# Substitutions in a nanobody directed at a DUF86 domain-containing protein

A glutamate on one helix of the target, a bacterial DUF86 domain-containing protein, sits where the binding loops of a nanobody converge. All structures and binding effects described here come from computation rather than measurement.

Target sequence: MTGALADLPLKNKRQFLKNRHNIAAAESYLRRSLEALFDIGRHILAKSFGFPATEYKEIARGLQDKKILNEEEAELMRKMAGYRNRMVHFYHEITPEELHEICLNHLDEINLLLDRMLHSIGKKE

Starting binder sequence: QLQLVESGGGLVQAGGSMRLSCAASRNSNILSMGWHRQAPGKQRELVAKIFGNTIKYADSVKGRFTISRDNTKNTVYLQMNSLKVEDTAVYYCAAGLSGDNEYYWGQGTQVTVSS

Structure prediction before any mutation:
Amino acid sequence: MTGALADLPLKNKRQFLKNRHNIAAAESYLRRSLEALFDIGRHILAKSFGFPATEYKEIARGLQDKKILNEEEAELMRKMAGYRNRMVHFYHEITPEELHEICLNHLDEINLLLDRMLHSIGKKE
Amino acid sequence: QLQLVESGGGLVQAGGSMRLSCAASRNSNILSMGWHRQAPGKQRELVAKIFGNTIKYADSVKGRFTISRDNTKNTVYLQMNSLKVEDTAVYYCAAGLSGDNEYYWGQGTQVTVSS
């Protein structure tokens, strides 16, 4: 998931920002990554616990309540819900600079949460 | 098990500076690392932590204290400037891990700020 973003020049802010294809690729990968994260979380709650969540922040709380995520992991997931809601609801609200910052500093947090949730279903095929 | 080894602390005059260090043991999935403090007769309170790549400070120390970590992310530092008598407390290094419900604590180090 984050491997495609590793091909972008995230370490060079100026190079990243001068090419609109970098910005579009980063937005697409980040949005899809966040959507996948919450889709997996929703699936775990519905299938394993009978708790159908509809909002992203409820998914994070449910995963904490069901001990899939500890308190700090759930806080991190609520932060991710905030990013995804802003990306979806506001065409012009995420600047290229903010997108760069999120991709540079917070992708490993998404991967951490994915790994935690996949571990919770890890013995099922 | 995560082990936290603290260094620094001691006696310092008001207005002075002090640096605390905390090293975590190897083979940990650290999600957060930082400092709490407990003054006599008070509850333990957060001072500063690095949580993922986000830094959080208590309001009482903003602008005076700086938390940082080394490149390995196993050691955090607390630079305390413009110290006040109210900063007198036992300072505890603390860490949270991914995938673990336990929160880990150092033994604490005394910081005493004299007027």
């Amino acid at each position: 998931m984050t491997g495609a973003l590793a091909d972008l020049p995230l370490k060079n802010k100026r190079q990243f920002l001068k090419n609109r294809h970098n910005i579009a690729a980063a937005e697409s990968y980040l949005r899809r990554s966040l959507e996948a994260l919450f889709d997996i979380g929703r699936h775990i709650l519905a299938k394993s616990f009978g708790f159908p969540a509809t909002e992203y922040k409820e998914i994070a709380r449910g995963l904490q309540d069901k001990k899939i995520l500890n308190e700090e992991e759930a806080e991190l997931m609520r932060k991710m819900a905030g990013y995804r809601n802003r990306m979806v609801h506001f065409y012009h609200e995420i600047t290229p600079e903010e997108l760069h910052e999120i991709c540079l500093n917070h992708l490993d947090e998404i991967n951490l949460l994915l790994d935690r949730m996949l571990h919770s279903i890890g013995k099922k095929e | 098990q995560l082990q936290l080894v603290e260094s620094g602390g001691g006696l310092v005059q008001a207005g002075g500076s002090m640096r605390l260090s905390c090293a975590a043991s190897r083979n940990s999935n650290i999600l957060s690392m930082g400092w709490h403090r407990q003054a006599p007769g008070k509850q333990r309170e957060l001072v500063a932590k690095i949580f993922g790549n986000t830094i959080k400070y208590a309001d009482s120390v903003k602008g005076r204290f700086t938390i940082s970590r080394d490149n390995t992310k196993n050691t955090v530092y607390l630079q305390m400037n413009s110290l006040k008598v109210e900063d007198t407390a036992v300072y505890y290094c603390a860490a949270g891990l991914s995938g673990d419900n336990e929160y880990y604590w150092g033994q604490g180090t005394q910081v005493t700020v004299s007027s």

Residues are numbered sequentially along each chain, not by an antibody scheme. The central glutamate, target Glu72, lies beside Glu71, Glu73 and Glu75, just after a loop carrying Lys67 and Asn70. In the starting model, the binder's CDR1 rests against Glu72 and Glu73. In CDR2, binder Lys49 and Lys56 form salt bridges with target Glu72 and Glu75, respectively, and binder Phe51 lies across both glutamates and target Leu76. CDR3 meets target Asn70 and Glu73 mainly through its backbone.

Each trial alters the best binder so far, called the reference, and is compared with it. Substitutions are carried forward only where stated.

## 1. Positions 53 and 103

The binder receives tyrosine in place of Asn53 and glutamate in place of Tyr103. Asn53, in CDR2, hydrogen-bonds to the backbone of target Asn105 and, through its own backbone, to target Glu109. Tyr103, in CDR3, only grazes target Glu72.

Our model suggests that the pair greatly hinders recognition of the target. No reliable binding arrangement emerges. Losing the asparagine's amide or bringing a negative charge near Glu72 could each be responsible.

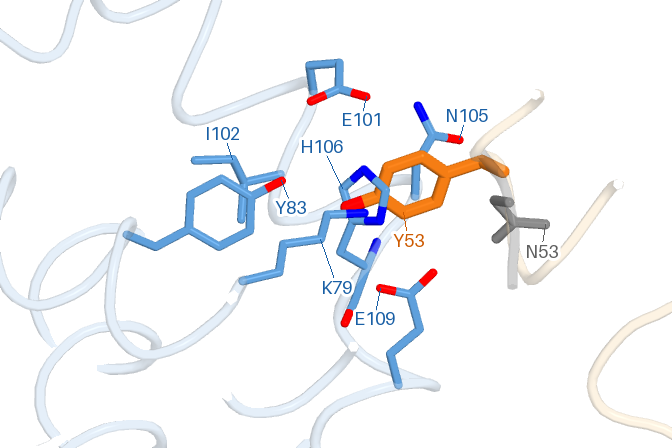
Tyrosine in place of Asn53, overlaid on the reference pose near target Asn105, His106 and Glu109, with the old side chain gray, the new one orange and target residues blue. Throughout, dashed lines are the polar contacts of just the one model drawn; the text follows the consensus of the predictions, so the two can differ.

## 2. Positions 29 and 53

This variant has aspartate in place of Asn29, a CDR1 residue without lasting target contact, and methionine in place of Asn53, which bonds to target Asn105 and Glu109.

With these substitutions, the complex is predicted to form far less readily. Its geometry becomes uncertain. Methionine cannot reproduce the amide's hydrogen bond, although the added acid may also contribute.

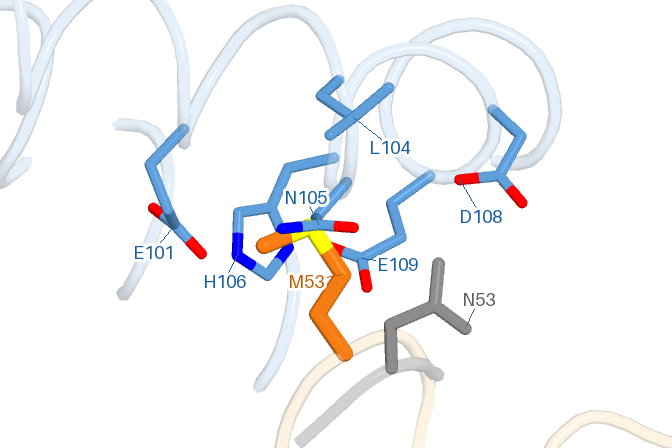
Methionine in place of Asn53, overlaid on the reference pose near target Asn105, Asp108 and Glu109.

## 3. Positions 97 and 99

CDR3 takes arginine in place of Leu97 and tyrosine in place of Gly99. The original residues use their backbones to bond to target Asn70 and Glu73, respectively.

One would expect this variant to bind more weakly than the reference. Both backbone bonds survive, Tyr99 rests against target Arg116 and His119, and binder Tyr103 gains a hydrogen bond to target Glu72. However, binder Ser98 loses its bond to Glu73, suggesting that the larger side chains shift the loop at a net cost.

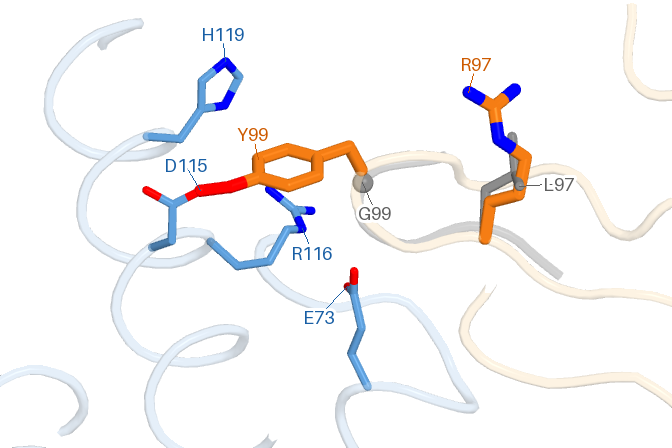
Arginine in place of Leu97 and tyrosine in place of Gly99, with target Glu73, Arg116 and His119.

## 4. Position 96

The sole substitution is tyrosine in place of Gly96, a CDR3 residue that just brushes target Glu72.

According to the prediction, the variant binds far worse than the reference. The model cannot place it reliably. A bulky ring may disturb this version of CDR3, but the glycine's faint contact does not explain the loss.

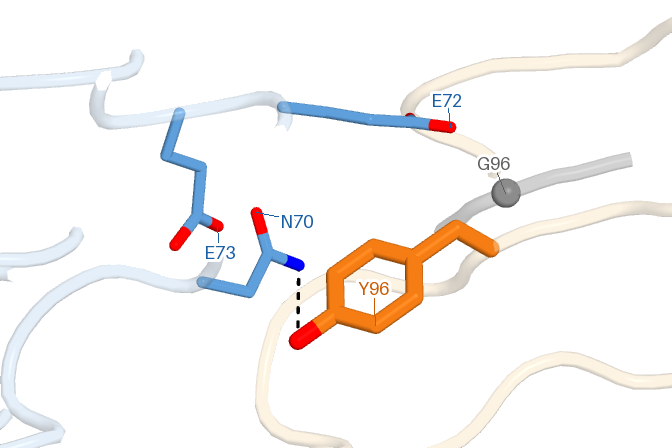
Tyrosine in place of Gly96, with target Asn70, Glu72 and Glu73.

## 5. Position 97

The binder receives asparagine in place of Leu97, whose backbone hydrogen-bonds to target Asn70.

This CDR3 substitution is computed to weaken binding greatly. No well-defined complex results. A backbone bond does not in itself require leucine, so the side chain may instead help to shape the loop.

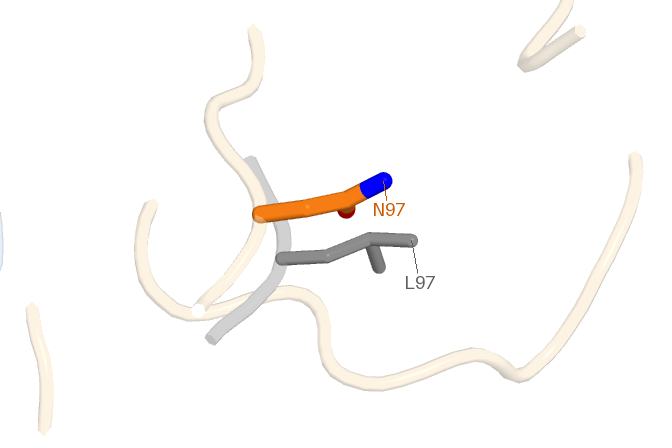
Asparagine in place of Leu97, with no target residue near enough to be drawn.

## 6. Positions 96 and 99

CDR3 takes lysine in place of Gly96, which skims target Glu72, and asparagine in place of Gly99, whose backbone bonds to target Glu73.

The binder bearing both is predicted to engage the target far less tightly than the reference does. Its placement is unresolved. Lysine would seem to suit the acidic surface, so the cost may lie at position 99, but the two effects cannot be separated.

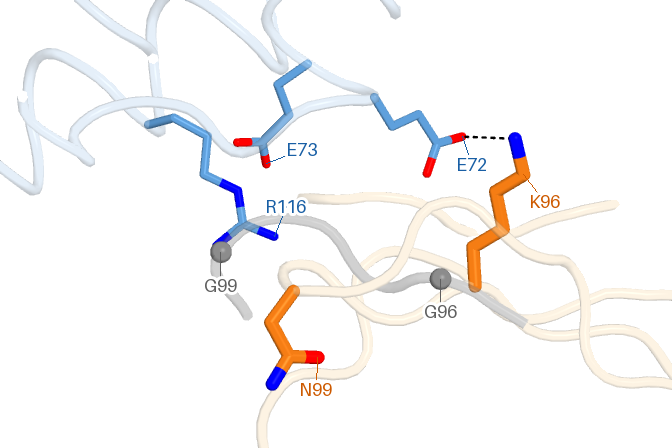
Lysine in place of Gly96 and asparagine in place of Gly99, with target Glu72, Glu73 and Arg116.

## 7. Positions 31 and 98

This variant has tyrosine in place of Leu31 and aspartate in place of Ser98. Leu31, in CDR1, lies against target Glu72 and Glu73, while Ser98 hydrogen-bonds to Glu73 and touches target Leu112.

Our model suggests that the pair severely hinders recognition. No dependable pose is found. Aspartate probably repels Glu73, and tyrosine may crowd the space that leucine fills.

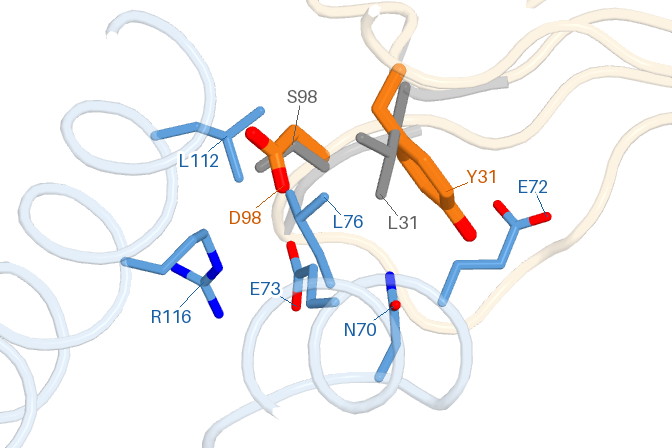
Tyrosine in place of Leu31 and aspartate in place of Ser98, overlaid on the reference pose near target Glu72, Glu73 and Leu112.

## 8. Position 53

The only change is arginine in place of Asn53, the CDR2 link to target Asn105 and Glu109.

If the binder undergoes this substitution, its complex is expected to form far less readily. The model settles on no clear arrangement. Together with trials 1 and 2, this suggests that the position needs a short amide, and that nearby target acids do not make a long cation an adequate replacement.

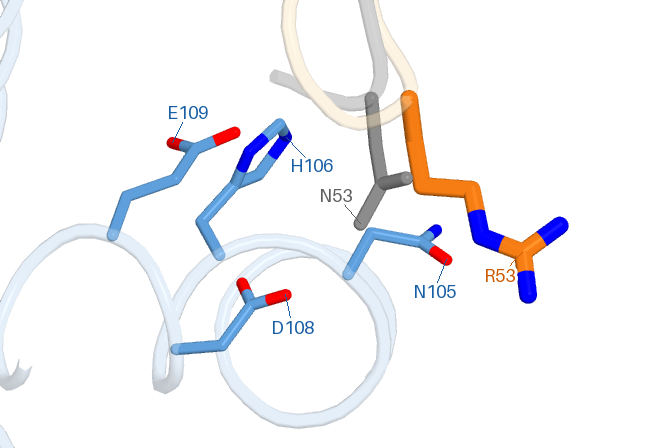
Arginine in place of Asn53, overlaid on the reference pose near target Asn105, Asp108 and Glu109.

## 9. Positions 98 and 101

CDR3 takes valine in place of Ser98, which contacts target Glu73 and Leu112, and glutamine in place of Asn101, which scarcely reaches target Asn70.

One would expect this variant to bind more tightly than the reference. Val98 gives up the hydrogen bond to Glu73 but nestles against target Leu112 and Arg116, and Gln101 lies along target Lys67 and Asn70. At target Glu72, binder Ser32 gains packing and Phe51 loses it. Valine's nonpolar surface and glutamine's longer reach may both help. Both are carried forward.

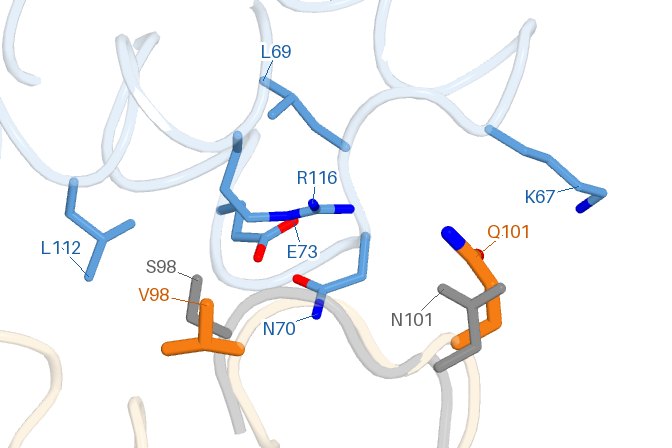
Valine in place of Ser98 and glutamine in place of Asn101, with target Lys67, Asn70, Leu112 and Arg116.

## 10. Position 99

The binder receives threonine in place of Gly99, which meets target Glu73 through a backbone hydrogen bond.

According to the prediction, the variant binds far worse than the reference. It has no trustworthy pose. This isolated substitution suggests that the loop favors glycine's small size or backbone freedom here.

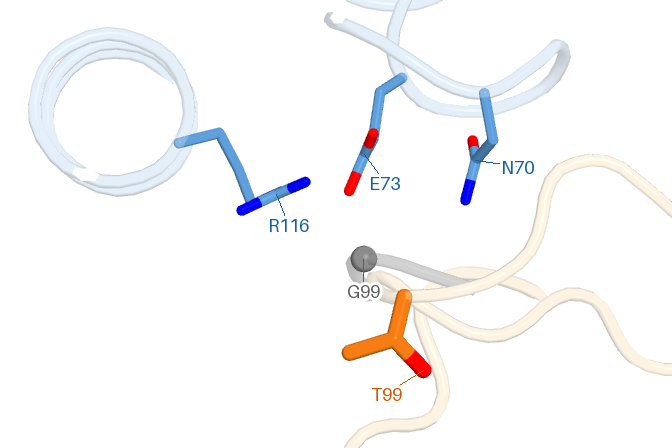
Threonine in place of Gly99, overlaid on the reference pose near target Asn70, Glu73 and Arg116.

## 11. Position 103

This variant has arginine in place of Tyr103, which in the current reference rests against target Glu72.

This CDR3 substitution is computed to strengthen binding. Arg103 forms salt bridges with target Glu71 and Glu72, making charge complementarity the likely reason. Elsewhere, binder Phe51 regains its contact with Glu72, and binder Thr54 bonds to target Glu109 through both side chain and backbone. Arg103 is carried forward.

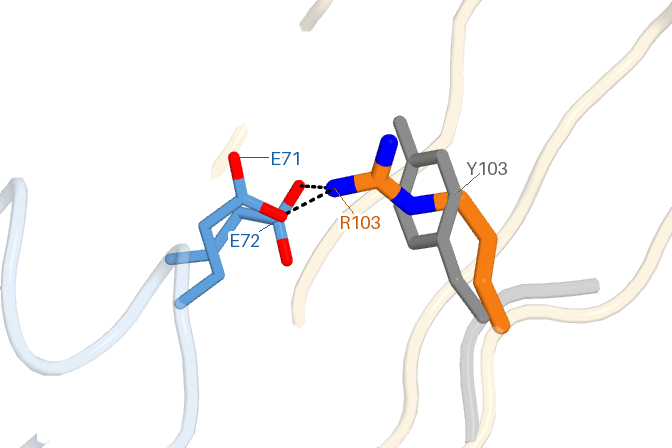
Arginine in place of Tyr103, with target Glu71 and Glu72.

## 12. Position 101

CDR3 takes lysine in place of Gln101, which lies along target Lys67 and Asn70.

The binder bearing this lysine is predicted to engage the target far less tightly than the reference does. Lys101 keeps only a glancing contact with Asn70, perhaps because Lys67 repels it. Although binder Val98 gains contact with target Leu112, binder Phe51 and Thr54 lose theirs with target Glu72 and Glu109, respectively.

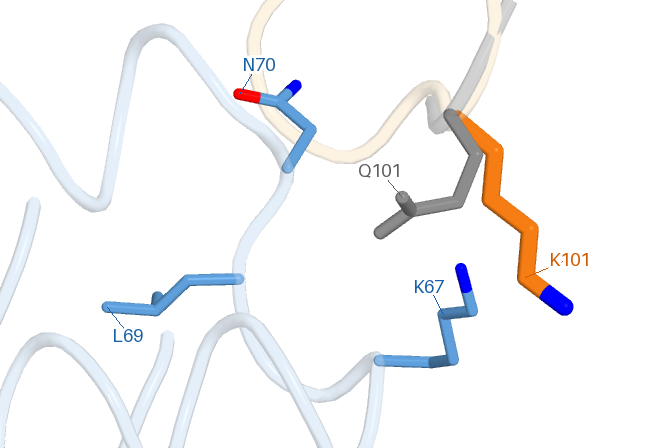
Lysine in place of Gln101, with target Lys67, Leu69 and Asn70.

## 13. Positions 52 and 54

CDR2 receives proline in place of Gly52, which grazes target Glu109, and leucine in place of Thr54, which hydrogen-bonds to target Lys79 and Glu109.

Our model suggests that the pair hinders recognition. Pro52 makes no lasting contact, and Leu54 touches Lys79 without hydrogen bonding. Binder Asn53 also loses its backbone bond to Glu109. These polar losses probably outweigh new packing by binder Leu31, Asn53 and Val98.

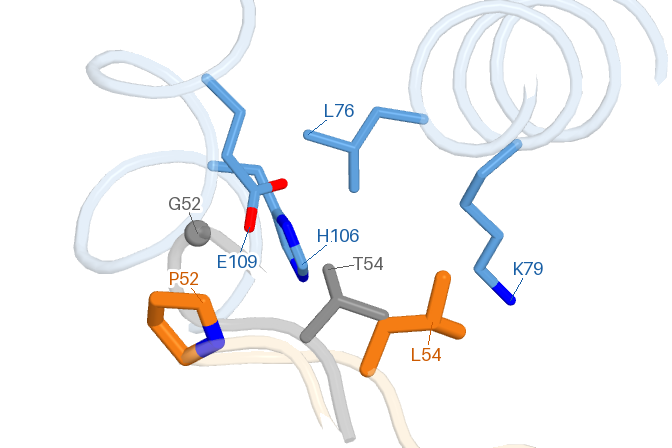
Proline in place of Gly52 and leucine in place of Thr54, with target Leu76, Lys79 and Glu109.

## 14. Positions 31 and 56

The binder has valine in place of Leu31, which covers target Glu72 and Glu73, and valine in place of Lys56, the salt-bridge partner of target Glu75.

With both substitutions, the complex is predicted to form far less readily. No convincing arrangement remains. Valine has less reach than leucine and lacks lysine's charge, and either deficit could matter.

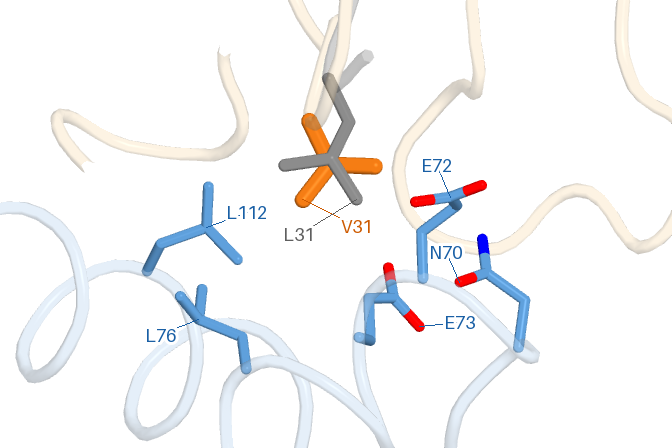
Valine in place of Leu31, with target Glu72, Glu73 and Leu76.

## 15. Positions 54 and 96

This variant has asparagine in place of Thr54, which bonds to target Lys79 and Glu109, and arginine in place of Gly96, now without a persistent target contact.

One would expect it to bind more tightly than the reference. Arg96 lies against target Asn70 and forms salt bridges with target Glu71 and Glu72. Asn54 touches Lys79 and keeps a side-chain bond to Glu109, while binder Val98 gains contact with target Leu112. The salt bridges offer a plausible explanation, although neither substitution is tested alone. Both are carried forward.

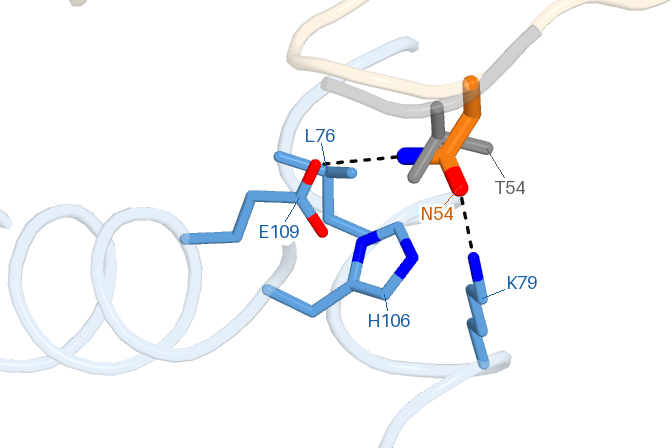
Asparagine in place of Thr54, with target Lys79, His106 and Glu109.

## 16. Positions 32 and 99

The binder receives asparagine in place of Ser32, which sits against target Glu72, and tyrosine in place of Gly99, whose backbone bonds to target Glu73.

According to the prediction, the variant binds far worse than the reference. Its position on the target is undetermined. Tyr99 allows a defined complex in trial 3, so crowding by Asn32 or the since-altered CDR3 may add to the penalty.

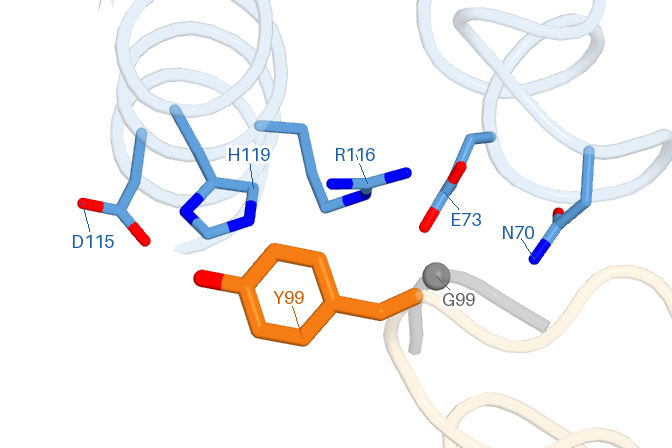
Tyrosine in place of Gly99, overlaid on the reference pose near target Glu73, Arg116 and His119.

## 17. Position 96

CDR3 takes tyrosine in place of Arg96, which pairs with target Glu71 and Glu72 and touches target Asn70.

This substitution is computed to weaken binding. Tyr96 contacts the same residues and hydrogen-bonds to Glu71, but the salt bridges disappear, as does the contact of binder Phe51 with Glu72. Unlike in trial 4, the ring is accommodated, which suggests that arginine's advantage here lies in its charge.

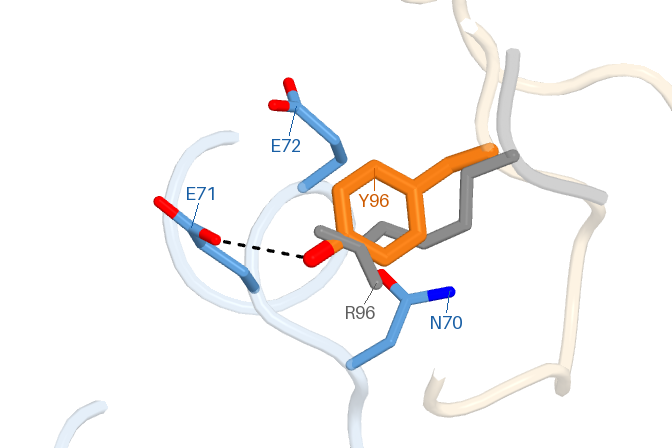
Tyrosine in place of Arg96, with target Asn70, Glu71 and Glu72.

## 18. Positions 54 and 99

This variant has alanine in place of Asn54, which contacts target Lys79 and Glu109, and aspartate in place of Gly99, a backbone partner of target Glu73.

The binder bearing both is predicted to engage the target far less tightly than the reference does. The model yields no credible pose. Alanine cannot make the side-chain bond to Glu109, and aspartate may both strain the loop and repel Glu73.

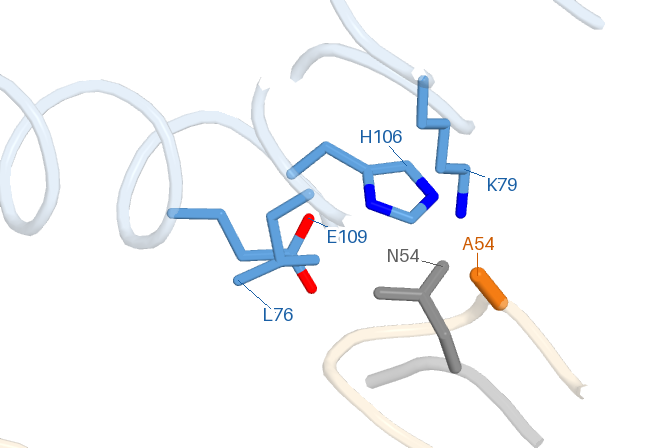
Alanine in place of Asn54, with target Leu76, Lys79 and Glu109.

## 19. Positions 99 and 101

CDR3 receives glutamate in place of Gly99 and leucine in place of Gln101. Gly99 bonds to target Glu73, while Gln101 lies along target Lys67 and Asn70 and now hydrogen-bonds to the Lys67 backbone.

Our model suggests that the pair greatly hinders recognition. The binder cannot be positioned with confidence. An acid beside Glu73 and the loss of glutamine's amide are both plausible causes.

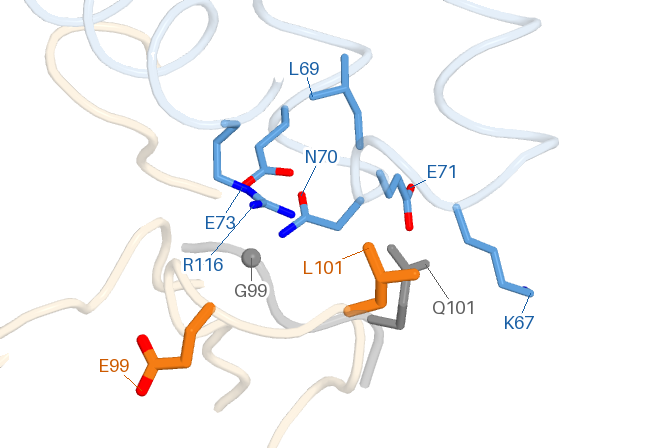
Glutamate in place of Gly99 and leucine in place of Gln101, overlaid on the reference pose near target Lys67, Asn70 and Glu73.

## The resulting design and what the target favors

The best design is that of trial 15, which is predicted to bind far better than the starting binder. It differs from the start by Asn54, Arg96, Val98, Gln101 and Arg103.

Final binder sequence: QLQLVESGGGLVQAGGSMRLSCAASRNSNILSMGWHRQAPGKQRELVAKIFGNNIKYADSVKGRFTISRDNTKNTVYLQMNSLKVEDTAVYYCAARLVGDQERYWGQGTQVTVSS

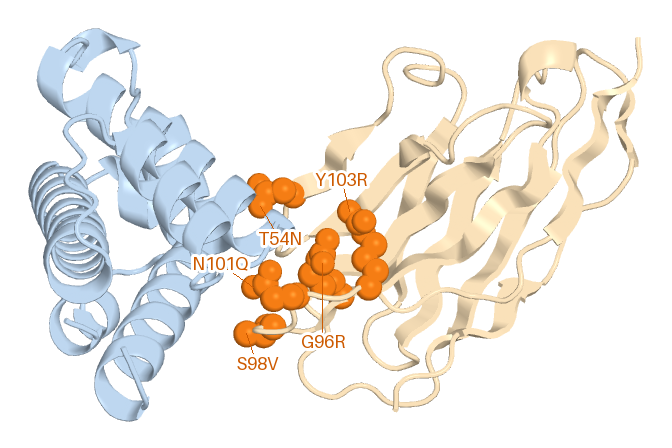
The whole final complex, with the target pale blue, the binder pale orange and side chains that differ from the start as orange spheres.

The predictions favor positive charge directed at the target's acidic helix. Binder Arg96 and Arg103 pair with target Glu71 and Glu72, and binder Lys49 and Lys56 between them engage Glu72 and Glu75. Nonpolar side chains complete this core, with binder Leu31 and Phe51 on the same helix and Val98 against target Leu112 and Arg116.

At the edges, the favored side chains are neutral hydrogen-bonding ones: binder Asn53 for the backbone of target Asn105, asparagine or threonine at position 54 for target Glu109, and Gln101 for the backbone of target Lys67. The binder's backbone at Leu97, Gly99 and Asp100 holds target Asn70 and Glu73, and every variant that replaces Leu97 or Gly99 is predicted to bind worse.

Single substitutions argue against arginine at binder position 53, tyrosine at 96, asparagine at 97, threonine at 99 and lysine at 101. Paired substitutions suggest, less firmly, avoiding new acids near the target's glutamates and nonpolar residues at position 54. Added positive charge is favored where it reaches target Glu71 and Glu72, and disfavored where it displaces a well-placed amide.